# Mutations in an antibody Fv directed at a TusA family sulfurtransferase

The target was a TusA family sulfurtransferase from *Ignisphaera aggregans*.

Target sequence: MPLVLDLTGENVTCVEHPIVKVVKTLNEIQESEVVVIVSKDDIPSVKILEMIAEKMKFRITEVSEDNNVIKAKLVRETSK

Starting Fv: VH: QVQLVQSGAEVKKPGASVKVSCKASGYISPSSLIHWVRQAPGQGLEWMGETLAAPGLATYNEKFKGKATMTRDTSTSTAYMELSSLRSEDTAVYYCTIDDGKEYYLRYWGQGTLVTVSS VL: DIVMTQTPLSLSVTPGQPASISCRSSQSLLFLNSDNYLEWYLQKPGQSPKLLIYKASNRFSGVPDRFSGSGSGTGFTLKISRVEAEDVGVYYCFQNVKAPNTFGGGTKLEIK

Folding the sequences together gives this model.
Amino acid sequence: MPLVLDLTGENVTCVEHPIVKVVKTLNEIQESEVVVIVSKDDIPSVKILEMIAEKMKFRITEVSEDNNVIKAKLVRETSK
Amino acid sequence: QVQLVQSGAEVKKPGASVKVSCKASGYISPSSLIHWVRQAPGQGLEWMGETLAAPGLATYNEKFKGKATMTRDTSTSTAYMELSSLRSEDTAVYYCTIDDGKEYYLRYWGQGTLVTVSS
Amino acid sequence: DIVMTQTPLSLSVTPGQPASISCRSSQSLLFLNSDNYLEWYLQKPGQSPKLLIYKASNRFSGVPDRFSGSGSGTGFTLKISRVEAEDVGVYYCFQNVKAPNTFGGGTKLEIK
Repeated sequence: MPLVLDLTGENVTCVEHPIVKVVKTLNEIQESEVVVIVSKDDIPSVKILEMIAEKMKFRITEVSEDNNVIKAKLVRETSK
Repeated sequence: QVQLVQSGAEVKKPGASVKVSCKASGYISPSSLIHWVRQAPGQGLEWMGETLAAPGLATYNEKFKGKATMTRDTSTSTAYMELSSLRSEDTAVYYCTIDDGKEYYLRYWGQGTLVTVSS
Repeated sequence: DIVMTQTPLSLSVTPGQPASISCRSSQSLLFLNSDNYLEWYLQKPGQSPKLLIYKASNRFSGVPDRFSGSGSGTGFTLKISRVEAEDVGVYYCFQNVKAPNTFGGGTKLEIK
């Protein structure tokens, strides 16, 4: 089962902004793949997820979005 | 509305460093990026890099890695860019600018900070 | 790096006449088959740059309708239907699709 980071609805706390949670999670995990699910109220564009992924040495391989939510599959880059 | 006020002009000798500040008034979305752009005298605009509110997340134009260090202090709504090992070719106006956090165009611009490096 | 090539380097235009500025990118600026992340900025003498057009063709709020942007992929155009005295300055295209983000070399607009 791929790792899923769902930052929508009741899965989100008021302590950290979802952007910070994404960055922390990508820094902490050992998995090579993660599916990130975020609200457009918090992260309004795939553009910002792409920037975060690039910095954290992940790339977006799949993305879907509707009016409220972005769902993206991030895959760890294999080379240094 | 957001206003960006940058620190004043600096005159430095080669080998020194400088830290330019950019203070924002008004609300800045956590999803907004703060960008730094330089303009050498008589030249065009050059993108140097960007930072996000998340700690330690900055993306640098490779040309400026090791030269520039970009940080944010969210408690004071201030961004900083430090330039190290200054050389005469670092003489330029340095702008901070912030995107709108939604369409990601550069919405708000500071007034620019002239850094002059001369012996 | 995506290279942005602007032409012409300068324009001298009689007030009331049209002007056209071209910007070509070395790679497509289309982000995930959605929008072209191409922006146009004007830097008036002694001022910071100001946004005119975003996502290739969207006029920023308050920008006069004599300004229009068009294009897709690798080729983009900024048009001014009737140049006015306040339009003088240097125009830059800018790509925001892939880091490092890059500006075009600029086009200086002057009144004849």

The target site was mainly helical, combining hydrophobic residues (Ile19, Val20, Val23, Val46, Ile48, Met51, Ile52) with charged ones (Lys47, Glu50, Glu54, Lys55), and took in loop residues His17 and Pro44. All structures and binding effects were computed, and none was tested experimentally. Numbering is sequential along each chain. Each mutant was built on and compared with the reference, the best design at that point.

## Heavy-chain Pro55→Lys

The predicted interaction with the target was essentially unaffected by Pro55→Lys. Proline had grazed target Val20, whereas lysine lay against Val23, apparently an even trade. The mutation was not retained.

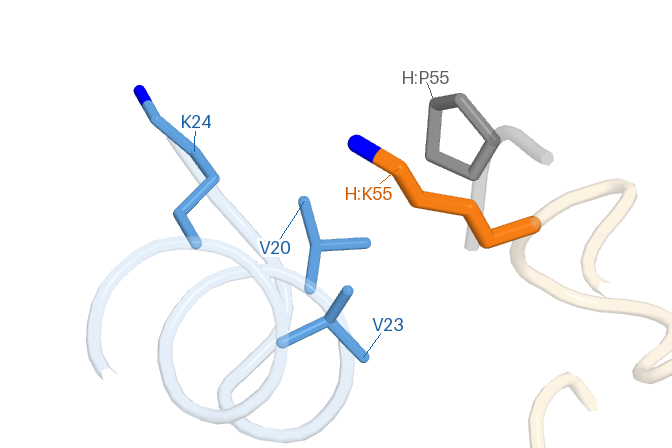
Heavy-chain Pro55→Lys near target Val20, Val23 and Lys24, with the old side chain gray, the new one orange and target residues blue. Dashes in these pictures mark polar contacts in a single prediction; the text counts only contacts that most of the models share.

## Heavy-chain Leu57→Met/Thr59→Asn and light-chain Leu32→Ile

The prediction for Leu57→Met/Thr59→Asn/Leu32→Ile was no appreciable change in binding. Met57 kept leucine's contact with target Lys55 and added Val23, Met51 and Ile52. Asn59 settled against target Met51 and Lys55, and Ile32 against the Ile60–Val63 stretch. The broader contact brought no evident benefit, and the reference stood.

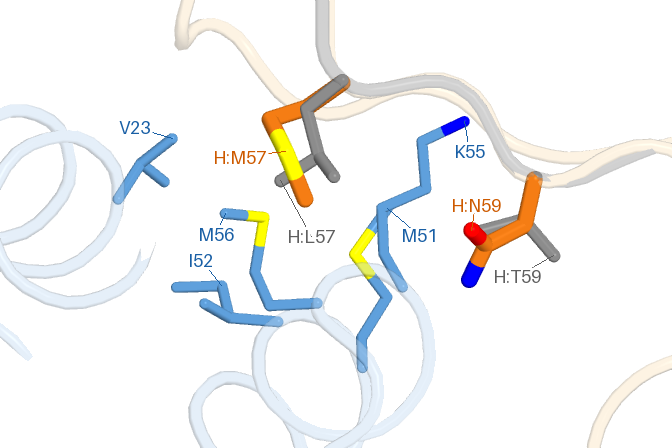
Heavy-chain Leu57→Met/Thr59→Asn with target Val23, Met51, Ile52, Lys55 and Met56.

## Heavy-chain Ala58→Thr

Adding Ala58→Thr was expected to make binding tighter. Alanine had only brushed target Lys55; the mutant formed a backbone hydrogen bond to it, and heavy-chain Tyr104 gained contact with target Pro44. Threonine may have acted by adjusting the CDR-H2 loop. This mutant became the reference.

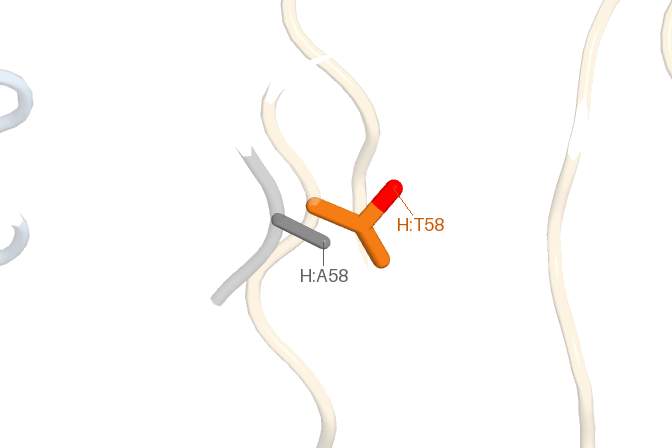
Heavy-chain Ala58→Thr, with no target residue near enough to be drawn.

## Light-chain Phe31→Trp

For modeled binding, Phe31→Trp was detrimental. Both rings rested on target Val46, Lys47 and Glu50, but heavy-chain Tyr104 lost target Pro44. The larger indole perhaps shifted the fit without reaching new surface, and it was discarded.

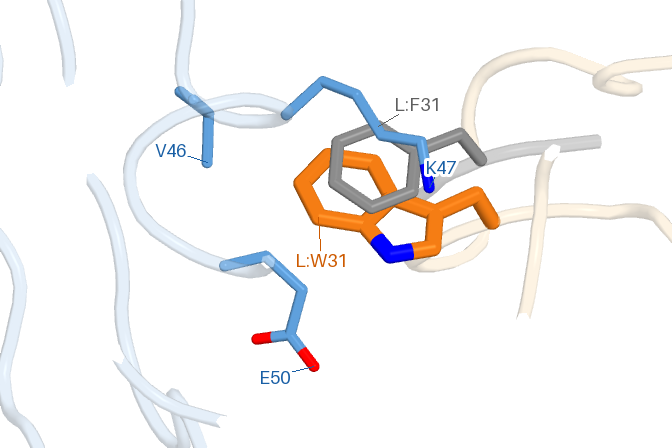
Light-chain Phe31→Trp with target Val46, Lys47 and Glu50.

## Heavy-chain Leu52→Ser

Leu52→Ser sharply reduced predicted affinity and was dropped. Leucine had sat against target Ile19, Met51 and Ile52, whereas the mutant could not be placed reliably on the target. Small, polar serine probably left this hydrophobic patch uncovered.

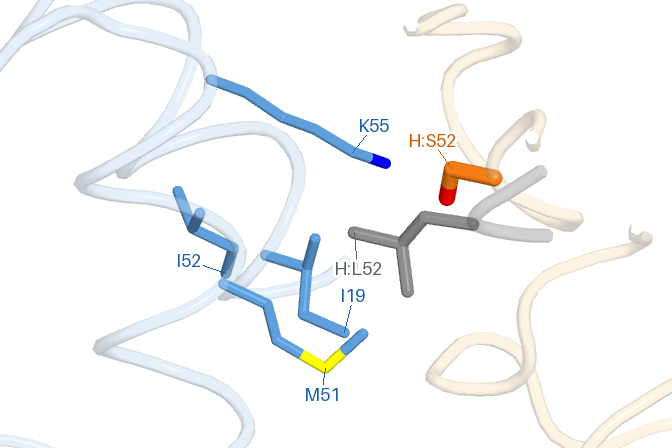
Heavy-chain Leu52→Ser with target Ile19, Met51, Ile52 and Lys55.

## Heavy-chain Ala54→Ile/Pro55→Lys and light-chain Ala99→Thr

The modeled interaction benefited from Ala54→Ile/Pro55→Lys/Ala99→Thr. Ile54 covered target His17, Ile19 and Val20, where alanine had made only glancing contact. The new lysine kept proline's contact with target Val23 but not Ile19. Thr99 hydrogen-bonded to target Glu54, whereas alanine had lacked a steady partner. Heavy-chain Glu50 gained a salt bridge to target Lys55, despite nearing the like-charged Glu54, while heavy-chain Leu52 lost its close packing.

Pro55→Lys alone had been neutral, suggesting that the other mutations mattered, although neither was isolated. All three entered the reference.

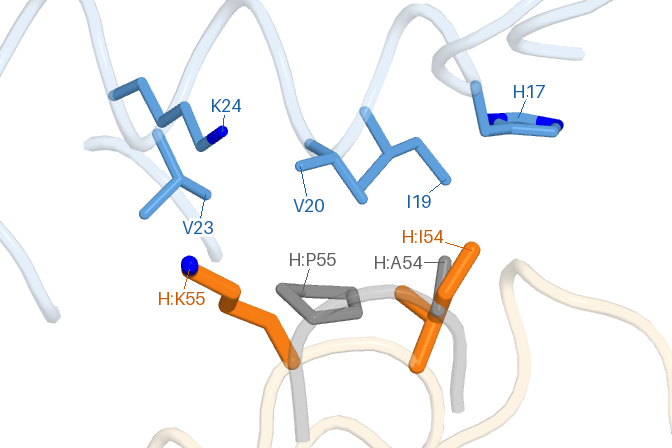
Heavy-chain Ala54→Ile/Pro55→Lys with target His17, Ile19, Val20, Val23 and Lys24.

## Heavy-chain Thr59→Met and light-chain Asn96→Gly/Thr99→Ser

The computed verdict on Thr59→Met/Asn96→Gly/Thr99→Ser was a large loss of binding. Met59 touched target Glu54 and Lys55 but lacked threonine's hydrogen bond to Lys55. Ser99 lost the hydrogen bond to target Glu54, while Gly96 preserved the backbone bond to Lys47. The heavy-chain Glu50 salt bridge also disappeared. These polar losses plausibly outweighed a backbone bond from heavy-chain Thr58, and the set was rejected.

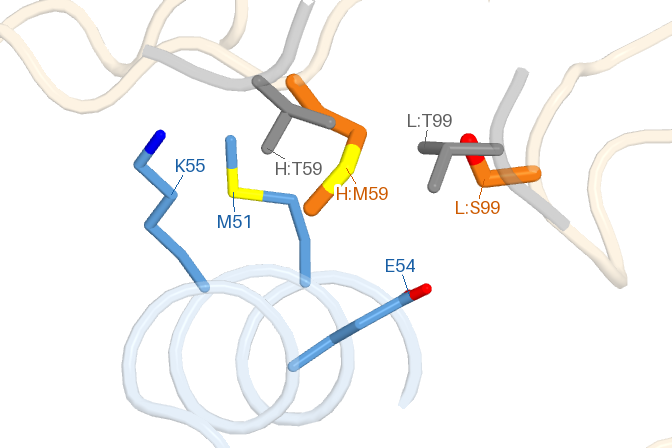
Heavy-chain Thr59→Met and light-chain Thr99→Ser with target Met51, Glu54 and Lys55.

## Heavy-chain Leu33→Tyr/Ile54→Leu/Tyr104→Leu

Introducing Leu33→Tyr/Ile54→Leu/Tyr104→Leu was predicted to make binding much weaker. In the reference, Leu33 met target Met51, Ile54 covered His17, Ile19 and Val20, and Tyr104 spanned Lys47, Ile48 and Met51. The mutant gave no dependable complex, so the contacts could not identify a cause. It was set aside.

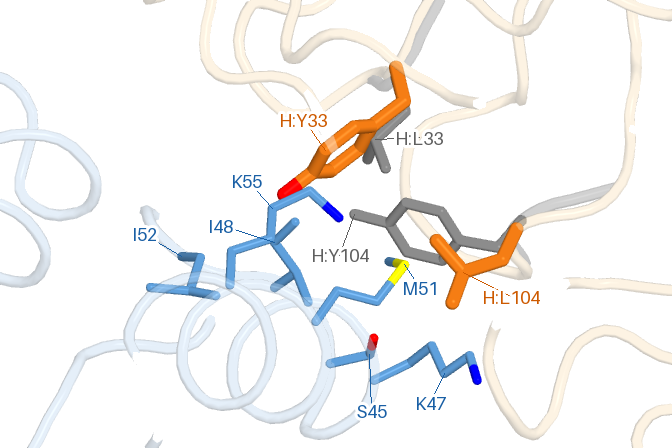
Heavy-chain Tyr104→Leu/Leu33→Tyr, overlaid on the earlier design's pose, with target Ser45, Lys47, Ile48, Met51, Ile52 and Lys55.

## Heavy-chain Glu50→Asp/Thr59→Ile and light-chain Tyr37→Arg

As far as predicted binding went, Glu50→Asp/Thr59→Ile/Tyr37→Arg was strongly detrimental. The shorter Asp50 lost the salt bridge to target Lys55, and Ile59 exchanged a hydrogen bond to that lysine for nonpolar contact. Arg37 paired with target Glu50 but brought positive charge beside Lys47, where tyrosine had rested. Any of these could have contributed, and none was kept.

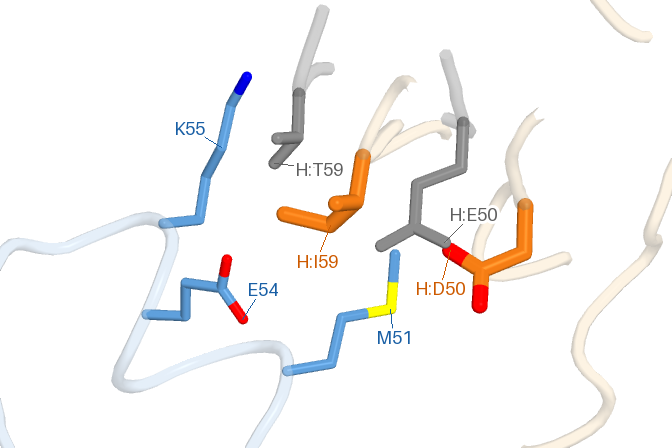
Heavy-chain Thr59→Ile/Glu50→Asp with target Met51, Glu54 and Lys55.

## Heavy-chain Leu57→Thr

In the modeled complex, Leu57→Thr greatly reduced affinity. Leucine had spanned target Val23, Lys55 and Met56, but threonine reached only Lys55. Together with the earlier tolerance of methionine, this suggested a need for a long nonpolar side chain. Leucine stayed.

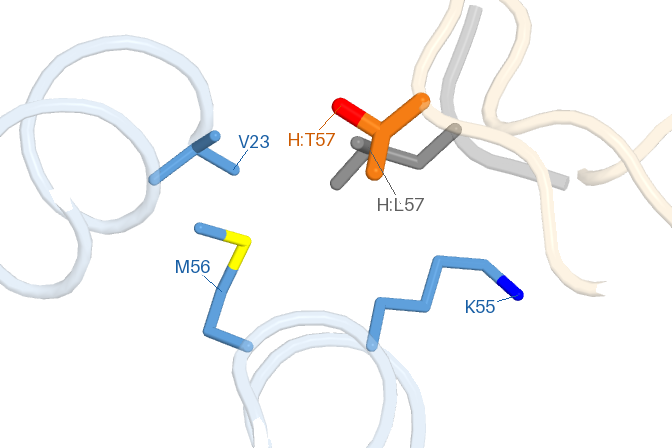
Heavy-chain Leu57→Thr with target Val23, Lys55 and Met56.

## Heavy-chain Ser31→Leu

The predicted interaction suffered with Ser31→Leu. Serine had skimmed target Ile19, Pro44 and Ile48, while leucine pressed against His17, Ile19 and Pro44. Heavy-chain Glu50 lost its packing against target Lys55, so the added bulk may have displaced the binder. Serine was retained.

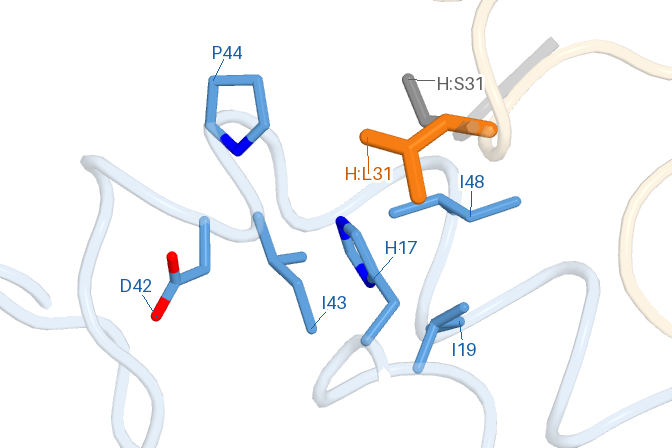
Heavy-chain Ser31→Leu with target His17, Ile19, Asp42, Ile43, Pro44 and Ile48.

## Heavy-chain Leu33→Ile/Glu50→Leu/Gly101→Tyr

The binding prediction for Leu33→Ile/Glu50→Leu/Gly101→Tyr was a large loss. Ile33 kept contact with target Met51, and Tyr101 lay against Pro44, which glycine had scarcely reached. Leu50 met target Met51 but could not form the salt bridge to Lys55, and heavy-chain Thr59 also lost its bond to that lysine. Weaker polar pairing was a possible cause, and the reference was unchanged.

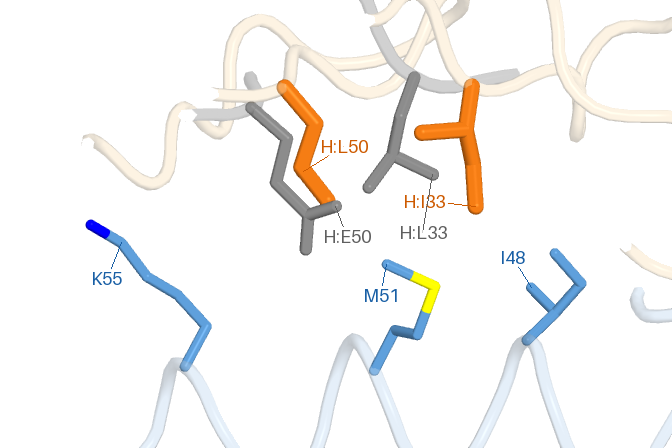
Heavy-chain Glu50→Leu/Leu33→Ile with target Ile48, Met51 and Lys55.

## Light-chain Phe31→Asp

Adding Phe31→Asp was expected to weaken binding severely. Aspartate gave up the ring's packing against target Val46, Lys47 and Glu50 and placed negative charge near that glutamate. Lost coverage and repulsion probably both contributed. The mutation was discarded.

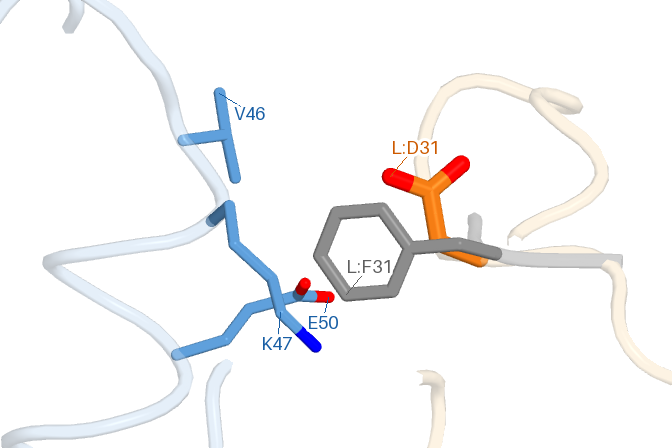
Light-chain Phe31→Asp with target Val46, Lys47 and Glu50.

## Heavy-chain Ser31→Asp

For computed binding, Ser31→Asp was highly detrimental and was not kept. Serine had lightly touched target Ile19, Pro44 and Ile48, but the mutant's placement was uncertain. A carboxylate may have been poorly suited to this nonpolar surface near target Asp42.

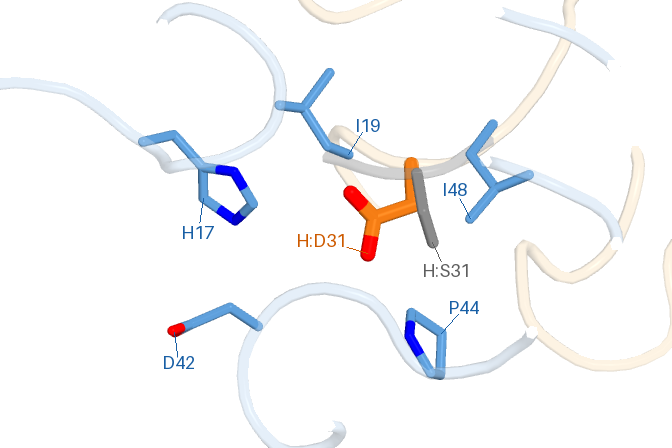
Heavy-chain Ser31→Asp, overlaid on the earlier design's pose, with target His17, Ile19, Asp42, Pro44 and Ile48.

## Heavy-chain Leu52→Ile

Leu52→Ile enhanced predicted affinity. In the reference, leucine only loosely met target Ile19, Ile48 and Ile52. Isoleucine fitted against target Ile52 and Lys55, and heavy-chain Ser31 gained contact with Pro44. The β-branched shape apparently suited the remodeled loop while preserving hydrophobicity. This mutant became the reference.

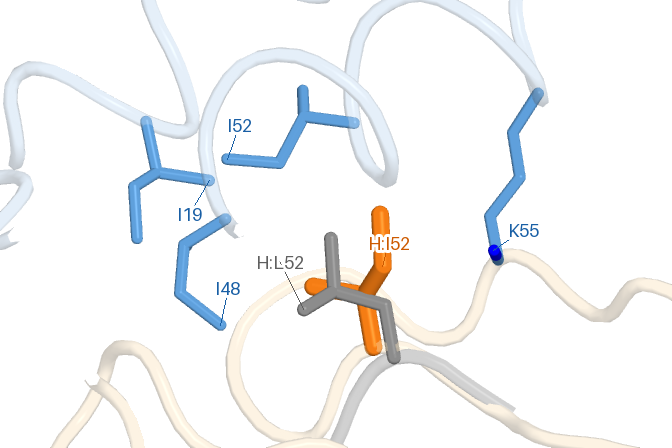
Heavy-chain Leu52→Ile with target Ile19, Ile48, Ile52 and Lys55.

## Final design and features of the interface

The best design carried heavy-chain Leu52→Ile/Ala54→Ile/Pro55→Lys/Ala58→Thr and light-chain Ala99→Thr. It was predicted to bind far better than the starting Fv, with a confidently modeled interface.

Final Fv: VH: QVQLVQSGAEVKKPGASVKVSCKASGYISPSSLIHWVRQAPGQGLEWMGETIAIKGLTTYNEKFKGKATMTRDTSTSTAYMELSSLRSEDTAVYYCTIDDGKEYYLRYWGQGTLVTVSS VL: DIVMTQTPLSLSVTPGQPASISCRSSQSLLFLNSDNYLEWYLQKPGQSPKLLIYKASNRFSGVPDRFSGSGSGTGFTLKISRVEAEDVGVYYCFQNVKTPNTFGGGTKLEIK

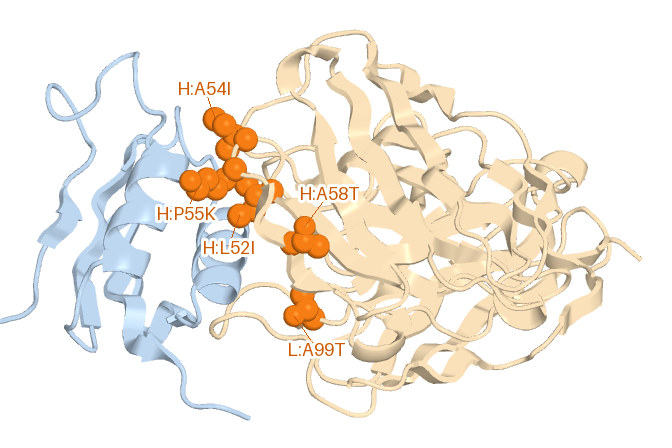
The final complex, with the target pale blue, the binder pale orange and side chains differing from the start as orange spheres.

The predictions favored nonpolar CDR-H2 side chains over the target's hydrophobic surface: heavy-chain Ile52 against target Ile52, Ile54 against His17, Ile19 and Val20, and Leu57 against Val23. Aromatic rings surrounded target Lys47, namely heavy-chain Tyr104 and light-chain Phe31 and Tyr37, alongside backbone hydrogen bonds from light-chain Asn96 and Val97.

Target Glu54 and Lys55 appeared to prefer polar partners, supplied by heavy-chain Glu50 and Thr59 and light-chain Thr99, although that evidence came from combined mutations. Heavy-chain Thr58 was favored, but its backbone bond did not persist in the final model.

The predictions disfavored short polar residues at heavy-chain 52 and 57, bulk or negative charge in place of heavy-chain Ser31, and either tryptophan or aspartate in place of light-chain Phe31. Additional contact alone did not ensure better predicted binding.